The target is a ParE-like toxin domain-containing protein from Cedecea sp. NFIX57.

Target sequence: MPRTNVVEAVPGLTLASPAPPACLSKANRQVMAFREGAHNYCQLKDRRQKGVLKINVGPFWRLFSRNNGESWVLMTHERYDTERKKKR

Starting antibody Fv, numbered sequentially along each chain: VH: EVQLVQSGAEVKKPGESLKISCQAFGYSSTDLAIEWIRQMPGQGLEWIGLIYVGTSETNYNENFKGQATLSADKSSSTAYLQWSSLKASDTAMYFCARVRFLGGPGRILDYWGQGTMVTVSS VL: DVVMTQTPLSLPVTPGEPASISCTSGQSLLNSFGITLLHWYLQKPGQSPKLLIYKASNRFSGVPDRFSGSGSGTDFTLKISRVEAEDVGVYFCSQQLRSTITFGQGTKLEIK

A model of the two together, with the target as the first chain:
Amino acid sequence: MPRTNVVEAVPGLTLASPAPPACLSKANRQVMAFREGAHNYCQLKDRRQKGVLKINVGPFWRLFSRNNGESWVLMTHERYDTERKKKR
Amino acid sequence: EVQLVQSGAEVKKPGESLKISCQAFGYSSTDLAIEWIRQMPGQGLEWIGLIYVGTSETNYNENFKGQATLSADKSSSTAYLQWSSLKASDTAMYFCARVRFLGGPGRILDYWGQGTMVTVSS
Amino acid sequence: DVVMTQTPLSLPVTPGEPASISCTSGQSLLNSFGITLLHWYLQKPGQSPKLLIYKASNRFSGVPDRFSGSGSGTDFTLKISRVEAEDVGVYFCSQQLRSTITFGQGTKLEIK
């Protein structure tokens, strides 16, 4: 009997678009590592907001936070680049 | 209110294995993370490891790798600690504790189970 | 692993008087985000530990204001402004700079 291969997002992580299960699993580990104190993030400069953070999830996905890592949104790198450009 | 209920005290002989449980009430399995800590008699606290109950992802204290194994049953919101080949020096009170994340980096242990006394005597 | 050293290990106090407990870490507990990852717990006799202070100086919910935490870098202090009989127990500092949590040895507070 197969154990389900469904990957659920950890608390405080939402998806901007559907992600492959392997990607979501990696994103969960990155949010987990962040909360455990790893420096796996970059703090972005934003004159309008402090606490804008990014975590890379492989080459094609990004975790994005606007609230000092209290919550994270998983998105494609392309969507992230668009969001970042709008803020610049 | 979150409660963590641990399995009962155990008396073991050297070389035996241990499996103790920690069941959470008042909490969903998808946001439950449990840490295990032990306290030897008259001594301080040692962190054993962390498990996310919903994903079964784990982190271990390097000193206990190969001895401690963490597992979980998300349907019952239960975390397990297994300890192989017990020694007399493993005599301790074993605690589970719920992780609370603080917004931003950091985690704390806001609710602790009652403890499971494990006595290993030859 | 980050070594945590507490002093004193035993602290007899007269009720109503202040108490101070020191905790020193082997390396800075200030992470690259500017957050100090030092916490204090109290284990009352026969009980499990309970959180008192998080991130060096923040009182956890329900903790009386006679408890305060201070310090930065590697040197931290827990103060009790007026000790009550219910404050008896062992106080632990802990660090969570990385995945591994380590604790100080504990300070046993007793009533004289």

All structures and outcomes here are computed predictions, not laboratory measurements.

## Mutant 1: light 96

Light Gln96Asn, in CDR-L3, leaves the predicted likelihood of binding about the same. Neither amide holds a steady contact with the target in this comparison, which may be why shortening the side chain matters little. The starting design remains the parent.

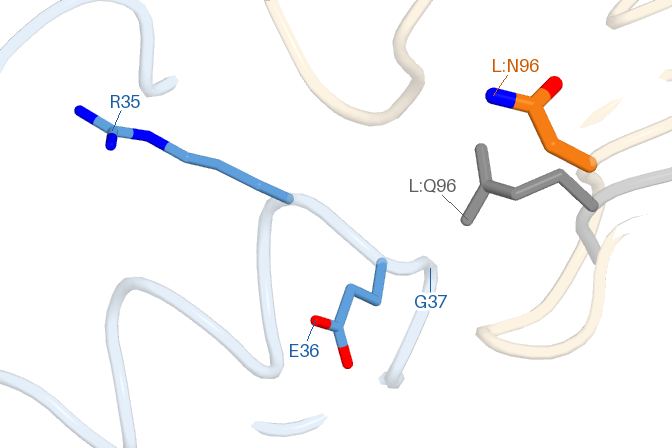
Light Gln96Asn near target Arg35, Glu36 and Gly37, with the old side chain gray, the new one orange and the target's residues blue. The close-ups each come from a single predicted structure, whose polar contacts are dashed; a bond that most other predictions lack is treated as absent in the text.

## Mutant 2: light 33

Light Phe33Asn, in CDR-L1, is less likely to bind, by the model. The parent's phenyl ring lies against target Tyr41, Leu53 and Asn68, and a small polar amide probably cannot cover that partly hydrophobic patch. The mutant cannot be placed reliably on the target, so its own contacts are unknown. Phe33 stays.

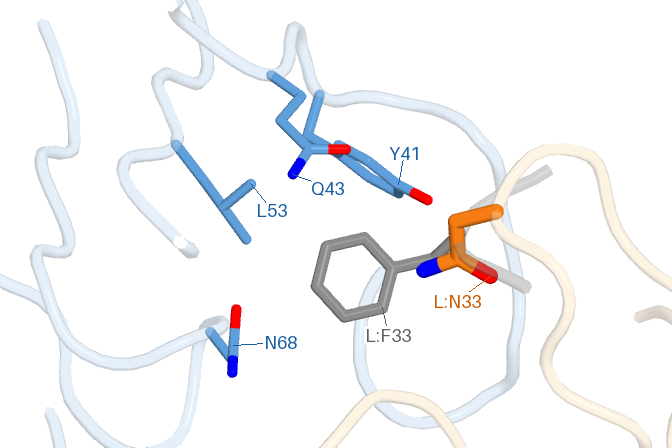
Light Phe33Asn laid onto the parent's pose, with target Tyr41, Gln43, Leu53 and Asn68.

## Mutant 3: heavy 30

With heavy Thr30Asn, in CDR-H1, the model's outlook for binding hardly moves. Threonine only grazes target Pro11 and asparagine finds no lasting partner, suggesting a peripheral position. Light Ser99 loses its hydrogen bond to target Glu36 at no evident cost. The parent is unchanged.

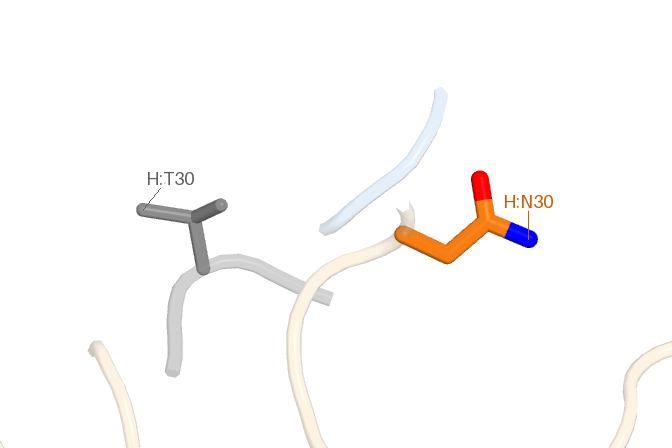
Heavy Thr30Asn, with the parent laid onto the new pose and no target residue close enough to draw.

## Mutant 4: heavy 59

Heavy Asn59Ser, in CDR-H2, makes binding more likely, by the model. Asparagine both hydrogen-bonds to target Glu36 and rests against it; serine keeps only the bond. Heavy Pro105 gains contact with target Arg35, but other contacts disappear, including heavy Gly106's backbone bond to that arginine. A compact hydroxyl may suit the carboxylate better, though the contacts do not clearly explain the gain. This mutant becomes the parent.

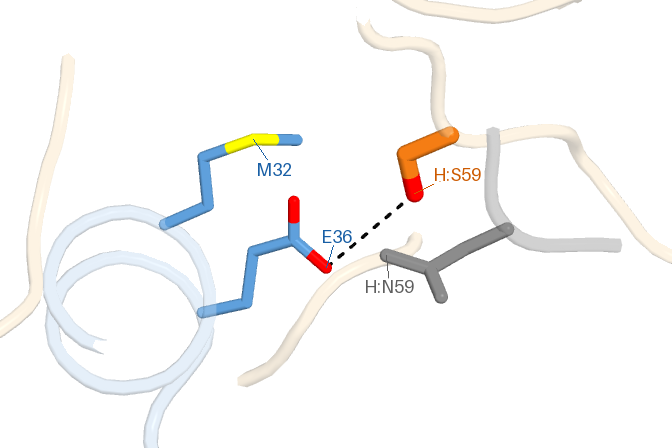
Heavy Asn59Ser with target Met32 and Glu36.

## Mutant 5: light 99

The model rates light Ser99Lys, in CDR-L3, more likely to bind. Lysine gives up serine's hydrogen bond to target Glu36 but still lies against that residue, while the backbone of heavy Gly103 gains a bond to target Glu70. A positive charge beside Glu36 plausibly helps, although no salt bridge appears. Lys99 is carried forward.

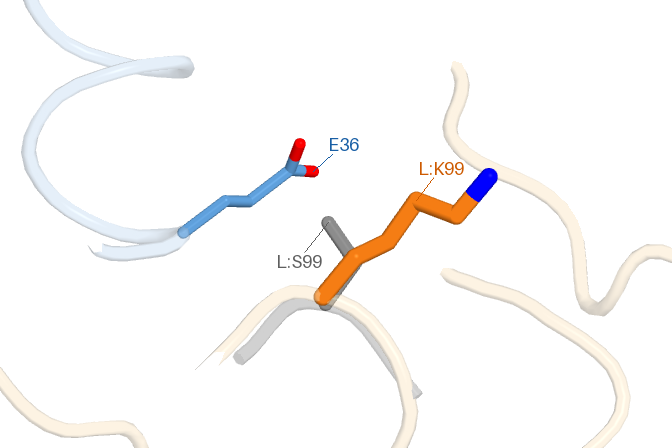
Light Ser99Lys beside target Glu36.

## Mutant 6: heavy 52 and 106, light 32

Heavy Tyr52Trp, heavy Gly106Leu and light Ser32Ala together lower the predicted chance of binding. Tryptophan keeps tyrosine's contacts with target Pro11 and Met32 but trades Val10 for Arg35. Leucine loses glycine's faint touch on target Arg35, and alanine lacks the hydroxyl that bonded to target Tyr41. The hydrogen bond that light Gln96 now makes to the target Arg35 backbone in the parent also goes. No single replacement can be blamed, and none is kept.

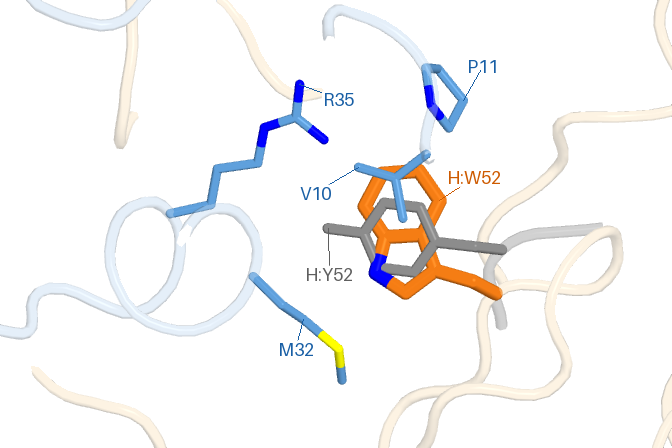
Heavy Tyr52Trp with target Val10, Pro11, Met32 and Arg35.

## Mutant 7: heavy 101

Heavy Phe101Glu, in CDR-H3, comes out less likely to bind in the model. Phenylalanine rests on target Arg35, whereas glutamate makes no steady contact despite its complementary charge. The arginine seems to serve here as a surface to lie against more than as a salt-bridge partner. Phe101 stays.

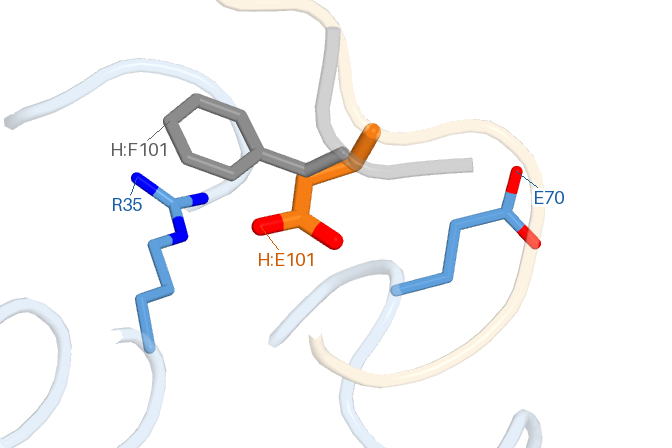
Heavy Phe101Glu with target Arg35 and Glu70.

## Mutant 8: heavy 101

For heavy Phe101Leu, the model finds binding less likely. Leucine preserves the contact with target Arg35 and adds Pro11, although heavy Gly103 loses its bond to target Glu70. Hydrophobic contact alone appears insufficient, perhaps because an aromatic face can form a cation–π interaction with arginine and leucine cannot. The parent stands.

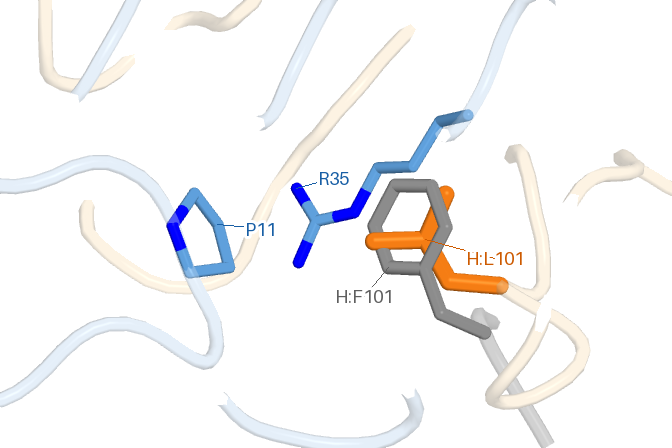
Heavy Phe101Leu with target Pro11 and Arg35.

## Mutant 9: heavy 101

Heavy Phe101Asp reduces the modelled likelihood of binding. Like glutamate, aspartate fails to engage target Arg35. The loop's contacts shift: heavy Leu102 reaches target Pro11 and Arg35, while heavy Pro105 leaves target Phe34. These changes apparently cannot make up for the missing ring, and Phe101 is retained.

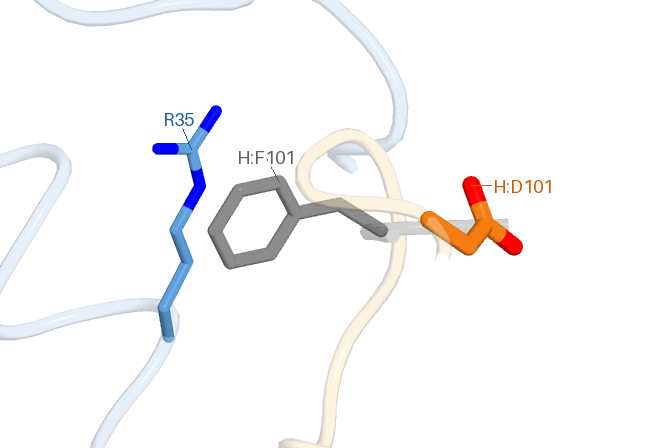
Heavy Phe101Asp near target Arg35.

## Mutant 10: heavy 55

Heavy Thr55Asp, in CDR-H2, is far less likely to bind, by the model. Threonine sits against target Glu8 and Val10; aspartate leaves both and hydrogen-bonds to target Asn28. Heavy Glu57 gains a salt bridge to target Arg29 but loses Met32, and the bridge from heavy framework Lys74 to target Glu8 breaks. Repulsion between the new carboxylate and Glu8 is a plausible cause. The replacement is dropped.

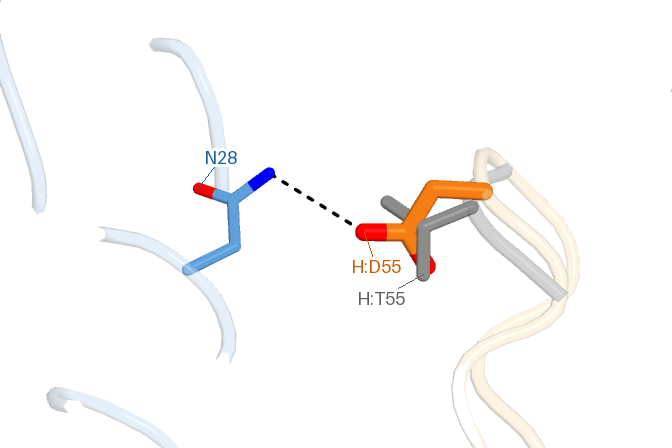
Heavy Thr55Asp with target Asn28, the parent laid onto the new pose.

## Mutant 11: heavy 105

By the model, heavy Pro105Gly, in CDR-H3, is more likely to bind. Proline leans on target Phe34, while glycine only brushes Phe34 and Arg35, and heavy Gly103 loses its bond to target Glu70. The contacts do not account for the improvement; freeing the backbone from proline's ring may let the loop settle with less strain. This mutant is the new parent.

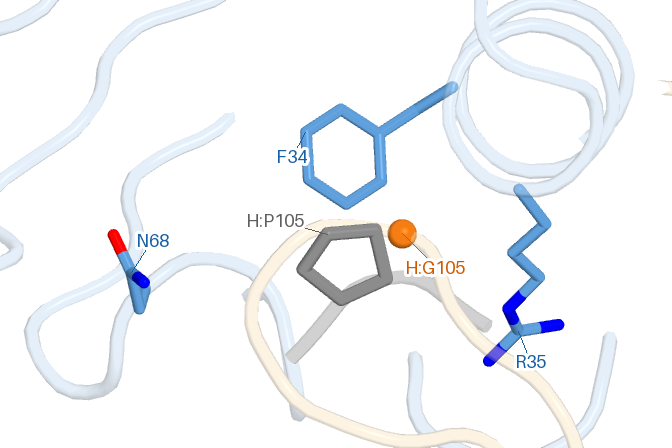
Heavy Pro105Gly with target Phe34, Arg35 and Asn68.

## Mutant 12: heavy 101

Heavy Phe101Leu, now in the Gly105 background, is predicted to be less likely to bind than its parent. Both side chains contact target Arg35, so the difference probably lies in the nature of that contact, again pointing to the aromatic ring. Phe101 remains.

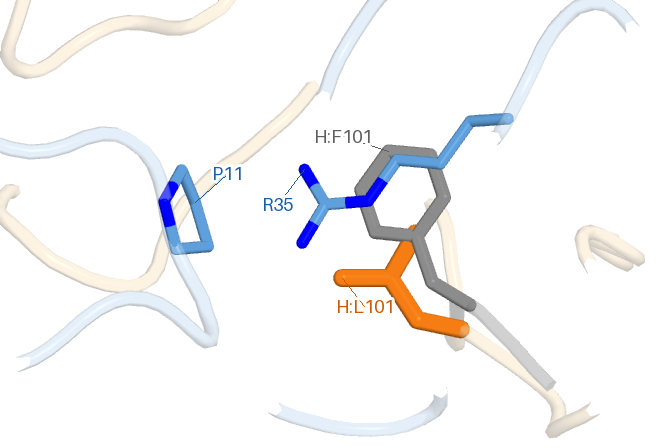
Heavy Phe101Leu alongside target Pro11 and Arg35.

## Mutant 13: light 99

Reverting the light chain with Lys99Ser makes binding less likely in the model. Serine touches target Glu36, as lysine does, but forms no hydrogen bond this time. The comparison now favors lysine in both directions, consistent with a benefit from its charge or longer reach. Lys99 is kept.

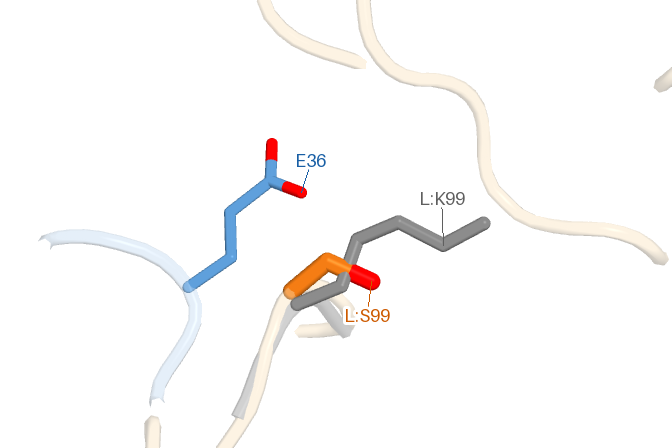
Light Lys99Ser beside target Glu36.

## Mutant 14: heavy 30, 59 and 104

The combination of heavy Thr30Gln, Ser59Gly and Gly104Ile is about as likely to bind as the parent, by the model. Glutamine, like threonine, only skims the target around Val10. Glycine forfeits serine's hydrogen bond to target Glu36. Isoleucine keeps the backbone bond to target Asn68 and adds packing there, while light Phe33 loses target Phe34 and Asn68. Gains and losses may cancel, or each may be small. None is adopted.

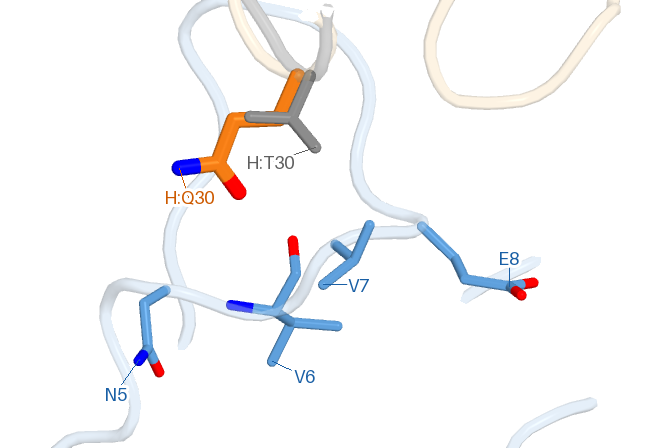
Heavy Thr30Gln with target Asn5, Val6, Val7 and Glu8.

## Mutant 15: heavy 102

Heavy Leu102Asn, in CDR-H3, makes no appreciable difference to the predicted chance of binding. Leucine is only marginally in contact with target Gly69 and Glu70, and asparagine with Glu70 alone. So little engagement probably explains why a polar side chain is tolerated. The parent keeps Leu102.

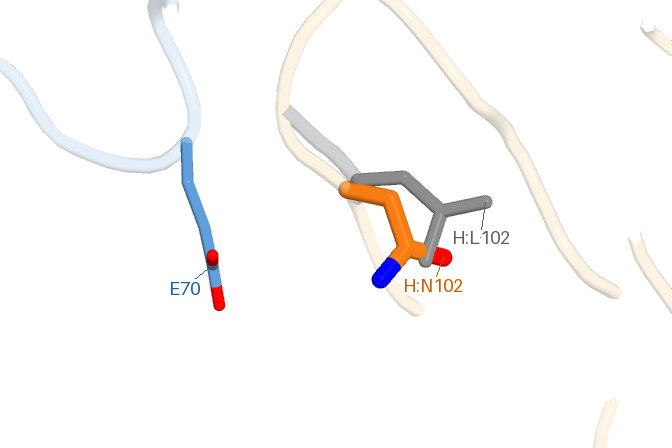
Heavy Leu102Asn near target Glu70.

## Mutant 16: heavy 55, 57 and 100

With heavy Thr55Ser, Glu57Asp and Arg100Lys, the model considers binding more likely. Serine trades threonine's packing on target Glu8 and Val10 for a looser approach. Aspartate keeps glutamate's contact with target Met32 and forms a salt bridge to Arg29 that the parent lacks. Neither basic residue at heavy 100 steadily meets the target, but heavy Phe101 gains target Pro11. The salt bridge is an attractive explanation, though no mutant isolates it. All three replacements are carried forward.

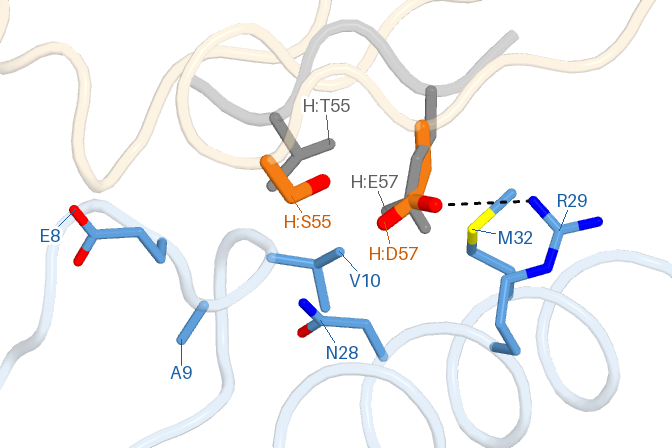
Heavy Thr55Ser and Glu57Asp with target Glu8, Ala9, Val10, Asn28, Arg29 and Met32.

## Mutant 17: heavy 30, 57 and 103

Heavy Thr30Pro, Asp57Tyr and Gly103Phe yield a mutant that the model finds much less likely to bind. Proline loses the contact threonine now makes with target Val7. Tyrosine spreads over target Val10, Asn28, Arg29 and Met32 and hydrogen-bonds to Ser25 and Asn28, but cannot form aspartate's salt bridge. Phenylalanine presses on target Asn67, Asn68 and Glu70, which glycine only skirted. The added contact may not offset the lost charge pair or altered loop geometry, but the effects cannot be separated. The parent stands.

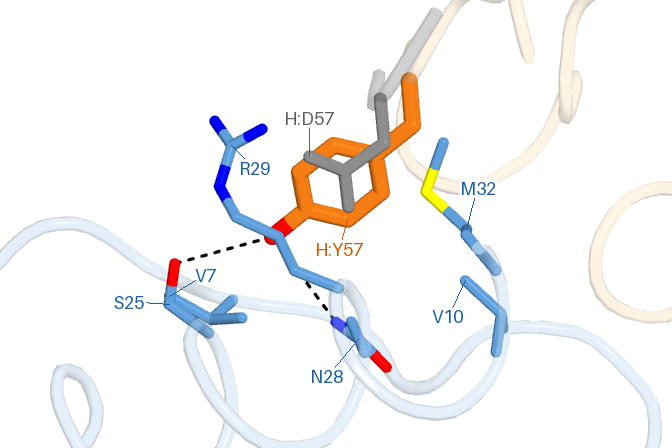
Heavy Asp57Tyr with target Val7, Val10, Ser25, Asn28, Arg29 and Met32.

## Mutant 18: heavy 52 and 102, light 96

The predicted likelihood of binding falls sharply with heavy Tyr52Pro, heavy Leu102Ile and light Gln96Leu. Proline meets target Val10, Pro11 and Met32, as tyrosine does, but may distort CDR-H2; nearby, heavy Asp57 leaves target Met32. Isoleucine, like leucine, stays at the fringe by target Glu70. Light Leu96 cannot reproduce glutamine's hydrogen bond to the target Arg35 backbone. The responsible change is unresolved, and none is kept.

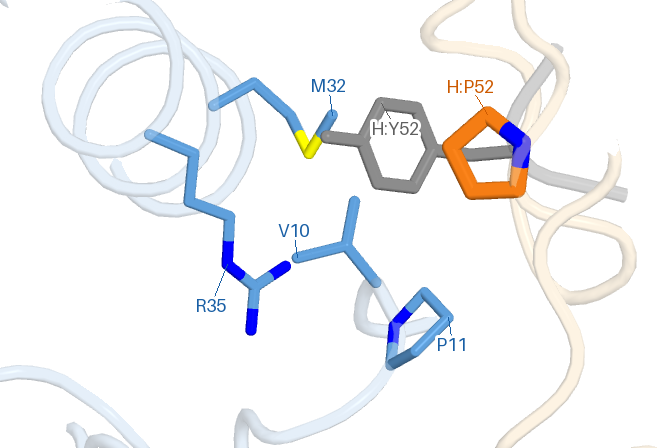
Heavy Tyr52Pro with target Val10, Pro11, Met32 and Arg35.

## The resulting design

Mutant 16 is the best overall, far more likely to bind than the start by the model, with a confidently predicted interface. It carries heavy Thr55Ser, Glu57Asp, Asn59Ser, Arg100Lys and Pro105Gly, plus light Ser99Lys.

Final sequence: VH: EVQLVQSGAEVKKPGESLKISCQAFGYSSTDLAIEWIRQMPGQGLEWIGLIYVGSSDTSYNENFKGQATLSADKSSSTAYLQWSSLKASDTAMYFCARVKFLGGGGRILDYWGQGTMVTVSS VL: DVVMTQTPLSLPVTPGEPASISCTSGQSLLNSFGITLLHWYLQKPGQSPKLLIYKASNRFSGVPDRFSGSGSGTDFTLKISRVEAEDVGVYFCSQQLRKTITFGQGTKLEIK

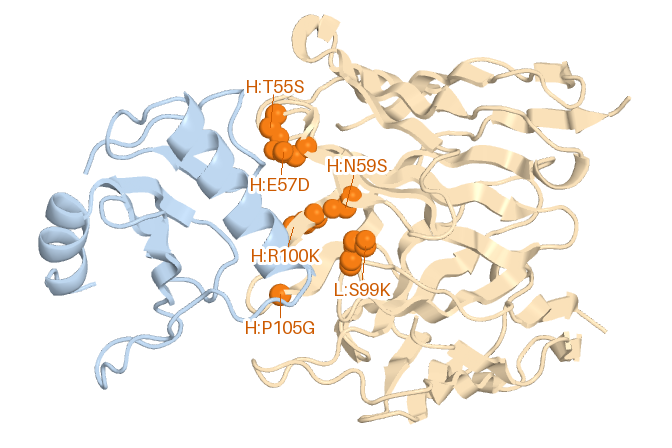
The final complex, target pale blue and binder pale orange, with side chains that differ from the start as orange spheres.

## What this target wants

The predictions favor aromatic rings at heavy 101, against target Pro11 and Arg35, and at light 33, against target Phe34, Tyr41, Leu53 and Asn68. Heavy Tyr52 covers target Val10, Pro11 and Met32, though it is never replaced alone.

Around target Glu36, they favor serine at heavy 59 and lysine at light 99. Heavy 105 does better as glycine than as proline. Aspartate at heavy 57, paired with target Arg29, and a small neutral residue at heavy 55 are favored as part of a combined change.

Supporting contacts in the final model run from heavy Thr30 and Lys74 to target Val7, Lys74 to target Glu8, the heavy Gly104 backbone to target Asn68, light Ser32 to target Tyr41, and light Gln96 to the target Arg35 backbone. Heavy 30 and 102 each tolerate asparagine in the parents tested.

The predictions argue against aspartate at heavy 55, acids or leucine at heavy 101, and asparagine at light 33. Prolines at heavy 30 or 52 and bulkier residues at heavy 52, 57, 103 or 106 deserve caution, though they fare poorly only in combinations. Extra contacts alone are an unreliable guide to predicted binding on this surface.